# Antibody Fv variants against a Thermodesulfobacteriota transcriptional regulator

Target, a transcriptional regulator from Thermodesulfobacteriota (residues unprefixed): MSQRAVEHCIGRLITDDQFRRMAGVSLSRACLQAGIDLTPAEINLLSLLDLGSLAQVSLCLDPGLHRTARRVGQ

Starting Fv (heavy chain H:, light chain L:, each numbered sequentially): VH: QVQLVQSGAEVRKPGASVKVSCKASGDTSVSYRVSWVRQAPGQGLEWMGGINSDFGTTNYAQAFQGRVTITANESTSTAYMELSSLRSEDTAIYYCARRPNFNLGSVYWGAGTLVTVSS VL: DIQMTQSPSTLSASIGDRVTITCRASEGVSYFLAWYQQKPGKAPKLLIYKADSLKSGAPSRFSGSGSGTDFTLTISSLQPDDFATYYCQQYGASLVTFGGGTKLEIK

Structure prediction before any mutation:
Amino acid sequence: MSQRAVEHCIGRLITDDQFRRMAGVSLSRACLQAGIDLTPAEINLLSLLDLGSLAQVSLCLDPGLHRTARRVGQ
Amino acid sequence: QVQLVQSGAEVRKPGASVKVSCKASGDTSVSYRVSWVRQAPGQGLEWMGGINSDFGTTNYAQAFQGRVTITANESTSTAYMELSSLRSEDTAIYYCARRPNFNLGSVYWGAGTLVTVSS
Amino acid sequence: DIQMTQSPSTLSASIGDRVTITCRASEGVSYFLAWYQQKPGKAPKLLIYKADSLKSGAPSRFSGSGSGTDFTLTISSLQPDDFATYYCQQYGASLVTFGGGTKLEIK
Repeated sequence: MSQRAVEHCIGRLITDDQFRRMAGVSLSRACLQAGIDLTPAEINLLSLLDLGSLAQVSLCLDPGLHRTARRVGQ
Repeated sequence: QVQLVQSGAEVRKPGASVKVSCKASGDTSVSYRVSWVRQAPGQGLEWMGGINSDFGTTNYAQAFQGRVTITANESTSTAYMELSSLRSEDTAIYYCARRPNFNLGSVYWGAGTLVTVSS
Repeated sequence: DIQMTQSPSTLSASIGDRVTITCRASEGVSYFLAWYQQKPGKAPKLLIYKADSLKSGAPSRFSGSGSGTDFTLTISSLQPDDFATYYCQQYGASLVTFGGGTKLEIK
């Protein structure tokens, strides 16, 4: 458990569409697959996040910040 | 659309146990929490405990520690609440409420299960 | 367990009145506060979540405000359908707690 892991999870929920969709099914499984080490208590608390709102923020990000996308011609 | 169907009314004697079920239908979400809330006649809402489907994490109100057990069967979409060492004060309507994780604007309530504890 | 103190316990009001109900938490709960409406013989109905977010389909005369420990539910112009019992609920800790309720009665 660490501050870095929580920060990584929240950032990934914003920048990675696939991770966010997987988290909506099971955050613990999504984190396991991504190498993010959260405790059950942290998973329970982060389940209070509104993923729809995070998806809206993600839509407004510069394309270079999206984890699943690579800039064409970079 | 989600509907919650609770098991039928129960009558118990003091000292017995009761187990109430709450089956979700139409729900495609596998990430959720279920709360059990009771309401004695003429009284307010009292949260007893809940379960989060992720890791199966349970939390219980202090007043019910040691007497309540909450479980879920994912394959049948059914949550359970068992209350032991029943007293007359446990006579109440017991509700289940199911809420998808990550979307707190959605909550579905059962119609309630009357549990009567009388000698 | 976080204690939720709801006031008043009973409120008499007339159609058209502006109604205010308050809820205070014994510890900070951020904005993880919901308001429920309950009519006799029915399960509670969610009105407000995240302190100030109106549930889809709820009348716009309902609004919520506050964060941390002090929260308010406001009905801007009371309608006949609004006579009910109202409960606040905190869900910001691992344990959930309801307020004692406010019975809103016709004057």

All structures and binding effects were computed, not measured, and may be mistaken.

## 1. H:R33Y + L:Y91D

H:R33, in CDR-H1, hydrogen-bonded to the N44 backbone, while L:Y91, in CDR-L3, grazed L48. Together the changes yielded a far looser predicted binder than the start. No reliable pose emerged. Losing the arginine's bond or placing charge beside a leucine could have been responsible.

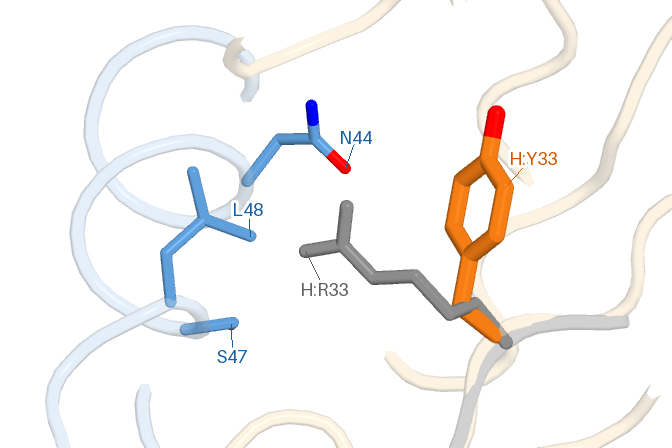
H:R33Y overlaid on the earlier pose near N44, S47 and L48, with the old side chain gray, the new orange and target residues blue. Only one of the repeated predictions is pictured each time, with dashes for its possible hydrogen bonds; the text counts only contacts that most of the models share.

## 2. H:L104W

H:L104, in CDR-H3, packed against L48. Carrying tryptophan there, the binder formed a much weaker predicted interaction and could not be placed confidently. The rigid indole may have fitted poorly in the leucine's space.

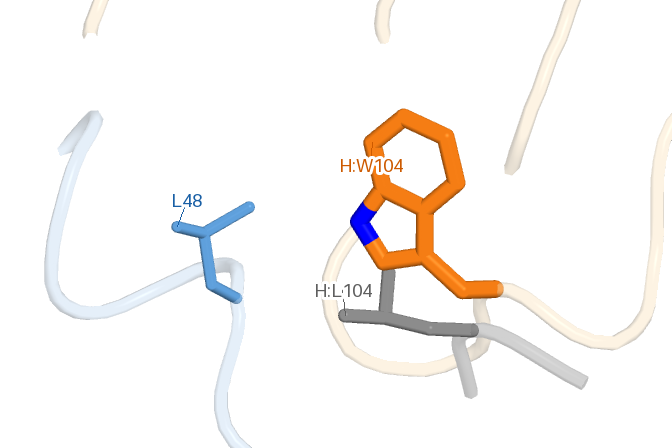
H:L104W beside L48.

## 3. H:N52L + L:G92D

H:N52, in CDR-H2, hydrogen-bonded to N44, and L:G92, in CDR-L3, brushed L45. Per the model, the pair probably lowered affinity sharply. The pose became uncertain. Leucine cannot replace an amide's hydrogen bond, and aspartate may have strained the glycine's loop, but these effects were not separated.

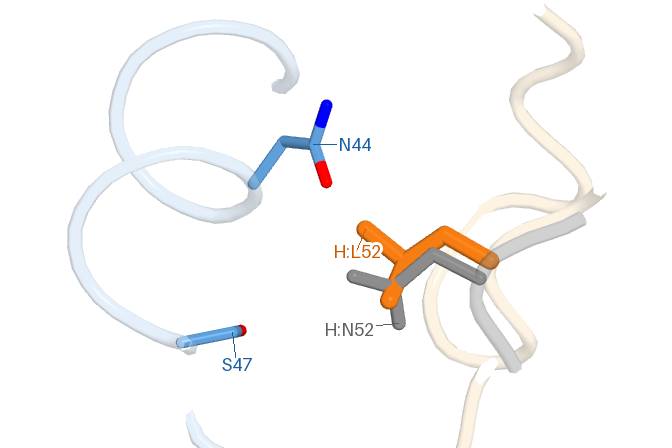
H:N52L near N44 and S47.

## 4. H:F55I + L:F32Y

H:F55, in CDR-H2, rested on S28, P40 and I43, and L:F32, in CDR-L1, on L48. This mutant outperformed the start in predicted binding and became the working design.

H:I55 covered P40, I43 and N44, while L:Y32 stayed on L48. Elsewhere, H:V30 reached G24, and the backbones of H:S31 and L:A93 bonded to V25 and N44, respectively. The binder may have seated more closely, though neither change could be credited alone.

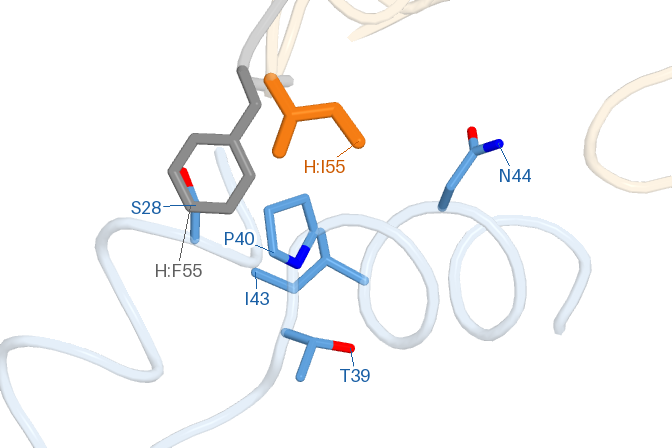
H:F55I among S28, P40, I43 and N44.

## 5. H:N52D

The H:N52 amide hydrogen-bonded to N44. Computationally, the aspartate mutant bound unfavorably compared with the working design. H:D52 hardly reached N44, and H:R33 lost its bonds to S47 and the N44 backbone. Aspartate matches asparagine in size but is charged and cannot donate a hydrogen bond, which probably upset this polar network.

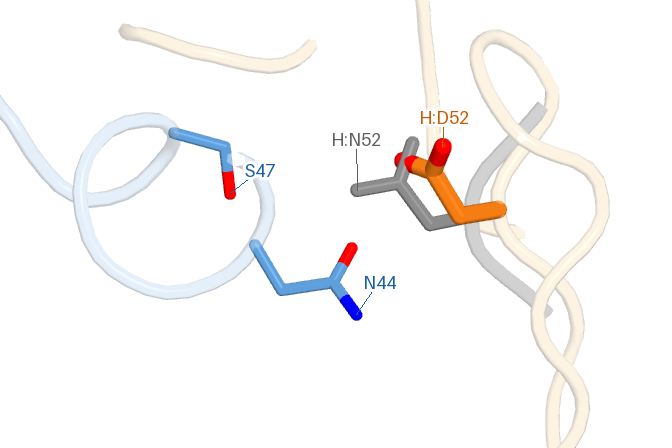
H:N52D near N44 and S47.

## 6. H:R33E + L:Y32F

H:R33 now bonded to N44 and S47 and, like L:Y32, packed on L48. These changes yielded a far looser predicted binder, with no dependable pose. Phenylalanine had been tolerated at L:32 in the start, so suspicion fell on the glutamate, which lacks arginine's reach and donor groups.

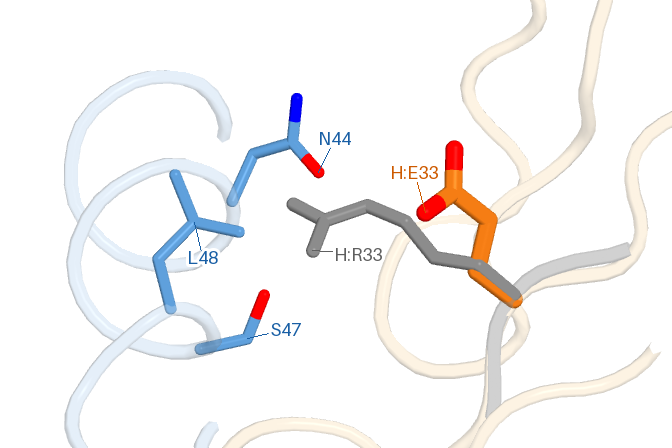
H:R33E overlaid on the earlier pose near N44, S47 and L48.

## 7. H:I55G + H:L104Y

H:I55 lay against P40, I43 and N44, and H:L104 had earlier packed on L48. With both changes, the predicted interaction roughly matched that of the working design, which was retained.

H:G55 only skimmed P40, and H:Y104 made no lasting contact. However, H:D54 packed on I43 and H:T57 on N44, so neighbors may have compensated for the missing isoleucine.

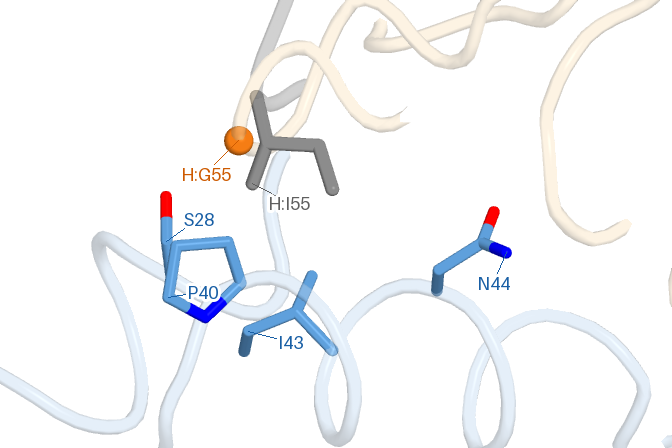
H:I55G near P40, I43 and N44.

## 8. H:N101L + L:A93V

H:N101, in CDR-H3, packed on S47. L:A93, in CDR-L3, touched N44 and L45 and bonded to N44 through its backbone. Per the model, the changes probably lowered affinity.

H:L101 stayed on S47, and L:V93 added L48 but lost the backbone bond. CDR-H1 also lost contacts with G24. The extra hydrophobic bulk apparently did not repay these losses.

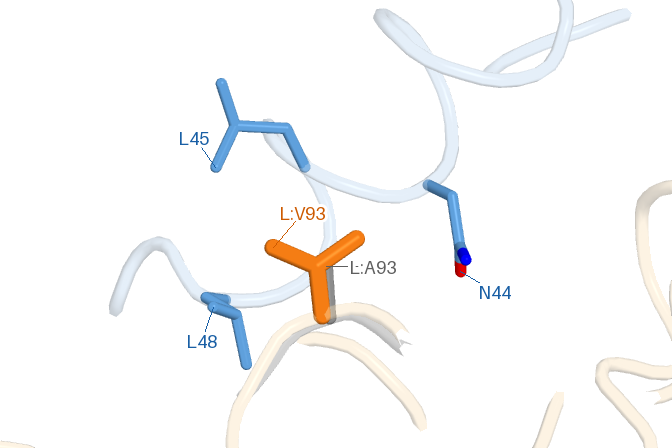
L:A93V beside N44, L45 and L48.

## 9. H:S31M

H:S31, in CDR-H1, hydrogen-bonded to the backbone of G24 and V25. The methionine mutant underperformed the working design by a wide predicted margin.

H:M31 found no stable contact and the pose shifted, breaking the backbone bond between H:F102 and L51 despite a new salt bridge from H:E74 to R29. Such a close approach to the target backbone probably required a small residue.

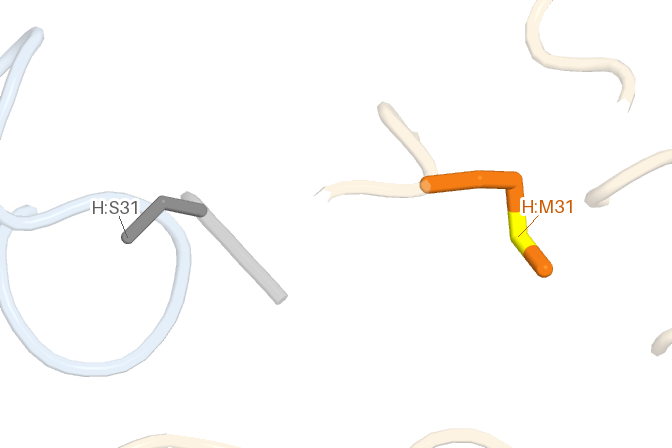
H:S31M, with the earlier binder overlaid on the new pose and no target residue close enough to draw.

## 10. H:D54I

H:D54, in CDR-H2, bonded to the S26 and S28 side chains and the backbone of L27 and S28. Computationally, the isoleucine mutant bound very unfavorably, and its placement was unreliable. A carboxylate suits the hydroxyls and backbone amides at this loop-to-helix junction, whereas isoleucine would presumably leave them unpartnered.

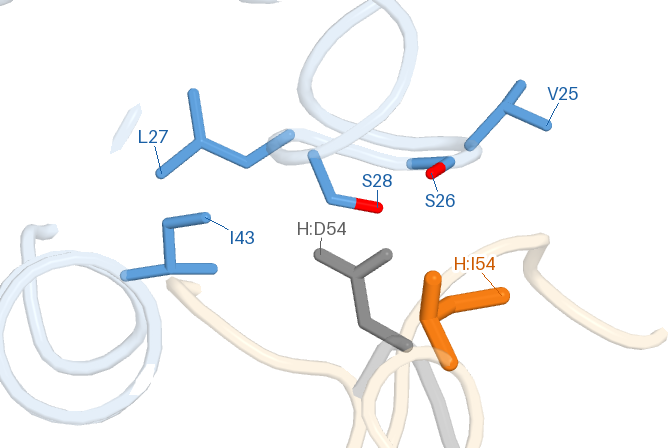
H:D54I overlaid on the earlier pose near S26, L27 and S28.

## 11. H:R99L

H:R99, in CDR-H3, had no persistent target contact. Leucine there yielded a looser predicted binder. It too made no steady contact, but L:A93 lost its hold on N44, and H:S31 lost a bond to G24. The arginine may have supported the binding loops indirectly.

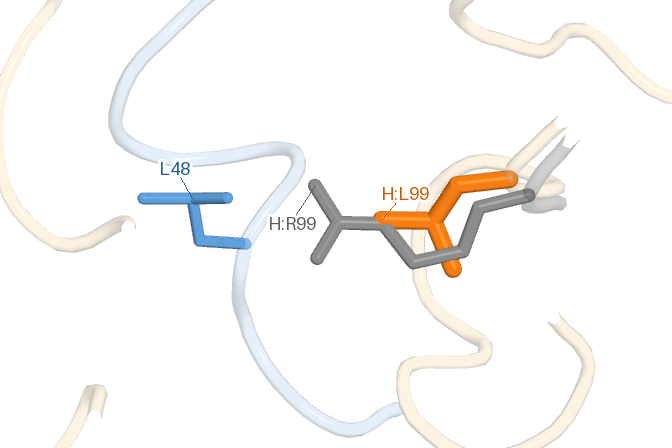
H:R99L near L48.

## 12. H:F102M

H:F102, in CDR-H3, packed among A23, G24, L27, S47, L49 and L51, pairing its backbone with those of S47 and L51. Carrying methionine, the binder formed a stronger predicted interaction and became the working design.

H:M102 kept the backbone bonds, gave up G24 and reached L13. Its flexible side chain probably fitted further into this leucine-lined pocket than the ring could. The H:L104 backbone also gained a bond to D50.

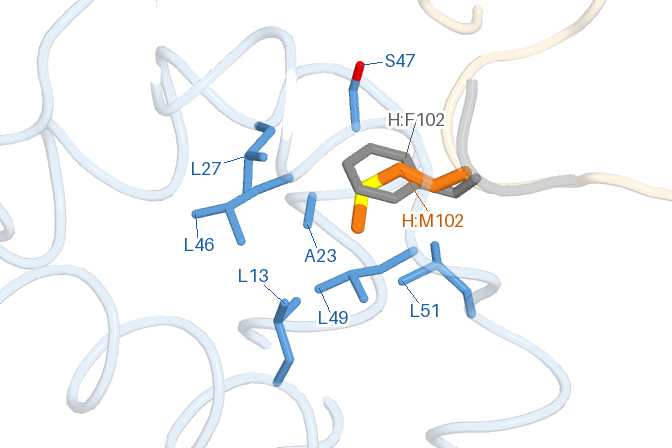
H:F102M among L13, A23, L27, L49 and L51.

## 13. H:L104K + L:S94A

H:L104 packed on D50 and bonded to it through its backbone, while L:S94, in CDR-L3, grazed N44. Per the model, the pair probably reduced affinity.

H:K104 kept those contacts and bonded to the L48 backbone, but formed no salt bridge with D50. L:A94 remained marginal. L:Y32 lost L48 and L:A93 lost its N44 bond, perhaps outweighing the gain.

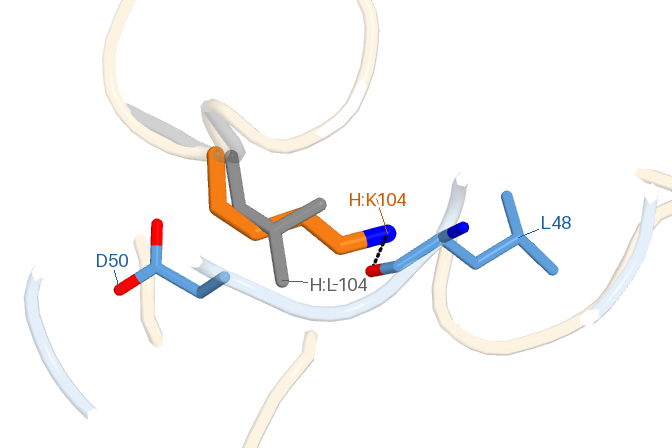
H:L104K near L48 and D50.

## 14. H:T57S + H:N103Q

H:T57, in CDR-H2, lacked steady contact, and H:N103, in CDR-H3, only brushed D50. The mutant's predicted binding paralleled that of the working design, which was kept. H:S57 grazed N44 and H:Q103 grazed D50, consistent with conservative changes at the rim mattering little.

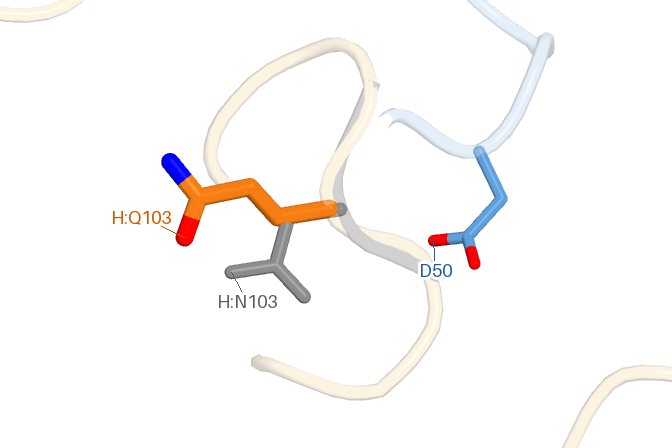
H:N103Q beside D50.

## 15. L:Y32E

L:Y32 packed against L48. Computationally, the glutamate mutant bound less favorably than the working design. L:E32 left L48, and the salt bridge between L:K50 and the target's D50 disappeared. Glutamate offered a poor surface for leucine and may have diverted the lysine or repelled D50.

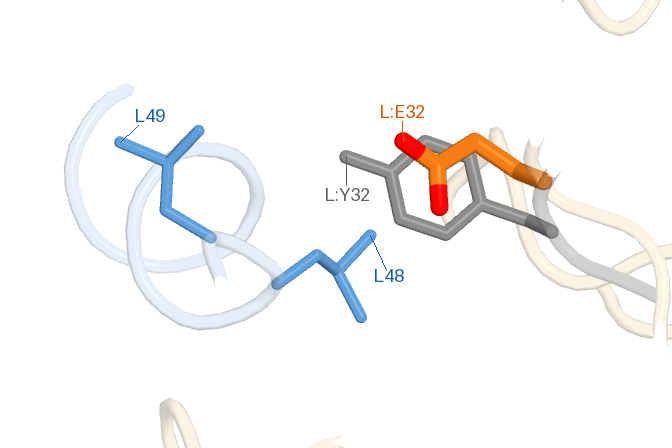
L:Y32E near L48 and L49.

## 16. L:L95P

L:L95, in CDR-L3, made no sustained target contact. Proline there yielded a looser predicted binder. It also stayed clear of the target, but L:A93 lost its N44 bond and L45 packing, suggesting that the constrained backbone had reshaped the loop.

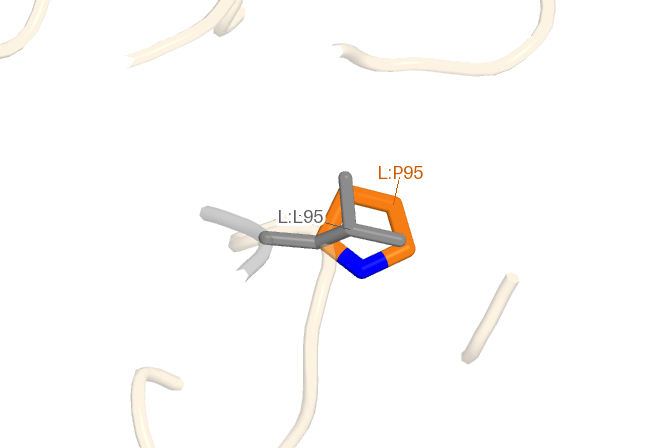
L:L95P, with no target residue close enough to draw.

## 17. H:P100K + H:L104P

Within CDR-H3, H:P100 had no steady contact, while H:L104 packed on and backbone-bonded to D50. With both changes, the binder formed a stronger predicted interaction and became the working design.

H:K100 made no lasting contact, and H:P104 packed on D50 without the bond. H:D54 gained a backbone bond to S28, but H:M102 lost A23 and L49, and L:A93 lost its N44 bond. These contacts did not explain the gain; moving the proline may have favored the loop's bound shape.

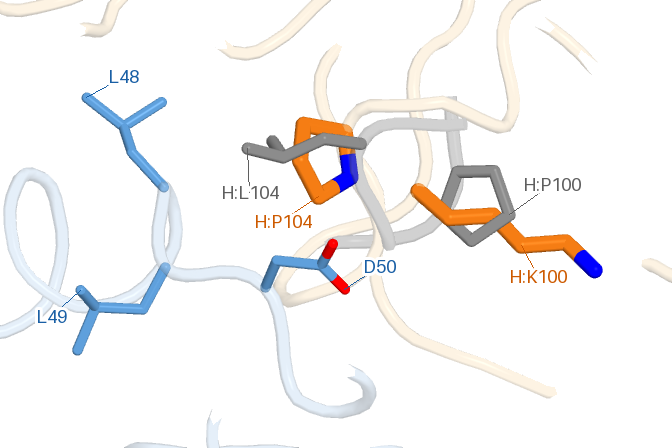
H:P100K + H:L104P near L48, L49 and D50.

## 18. H:I55F + L:Y91V

H:I55 packed on P40, I43 and N44, and L:Y91 lightly touched L48. Per the model, the changes probably lowered affinity, and they were not kept.

H:F55 traded N44 for S28, while L:V91 remained peripheral. H:D54 lost its bond to S26, and H:S31 its bonds to V25. The ring may have displaced these anchors, although the valine's share was unknown.

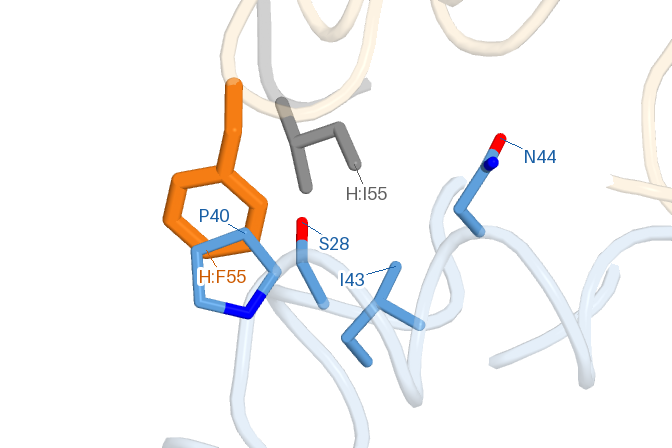
H:I55F among S28, P40, I43 and N44.

## Final design and target preferences

The best design was mutant 17, carrying H:F55I + H:P100K + H:F102M + H:L104P + L:F32Y. It had a confidently modelled interface and far better predicted binding than the start.

Final sequence: VH: QVQLVQSGAEVRKPGASVKVSCKASGDTSVSYRVSWVRQAPGQGLEWMGGINSDIGTTNYAQAFQGRVTITANESTSTAYMELSSLRSEDTAIYYCARRKNMNPGSVYWGAGTLVTVSS VL: DIQMTQSPSTLSASIGDRVTITCRASEGVSYYLAWYQQKPGKAPKLLIYKADSLKSGAPSRFSGSGSGTDFTLTISSLQPDDFATYYCQQYGASLVTFGGGTKLEIK

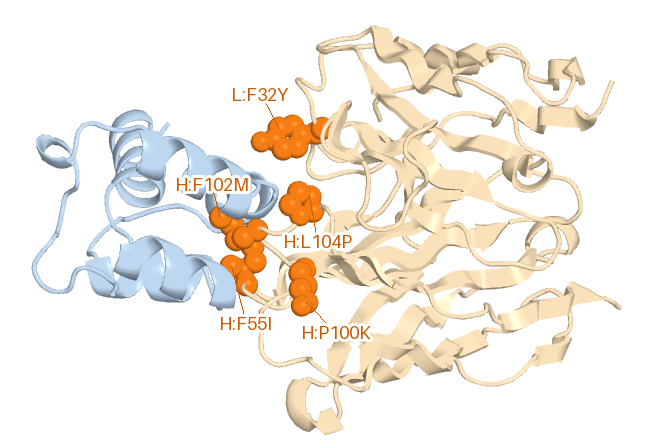
The final complex, with the target pale blue, the binder pale orange and side chains differing from the start as orange spheres.

The predictions favored polar anchors around a hydrophobic pocket. The anchors were a small serine at H:31 against the V25 backbone, aspartate at H:54 for S26 to S28, and arginine at H:33 with neutral asparagine at H:52 for N44 and S47. The pocket lined by L13, L27 and L51 preferred methionine to phenylalanine at H:102. L48 suited an aromatic residue at L:32, with L:K50 paired to D50. Isoleucine at H:55 and the H:K100 and H:P104 pair were favored only in combination with other changes or each other.

The predictions argued against bulk at H:31, hydrophobic replacement of the anchors, acidic residues at H:33, H:52 or L:32, and tryptophan at H:104. They also disfavored H:R99L and L:L95P, at positions that seemed to support the binding loops without steadily touching the target.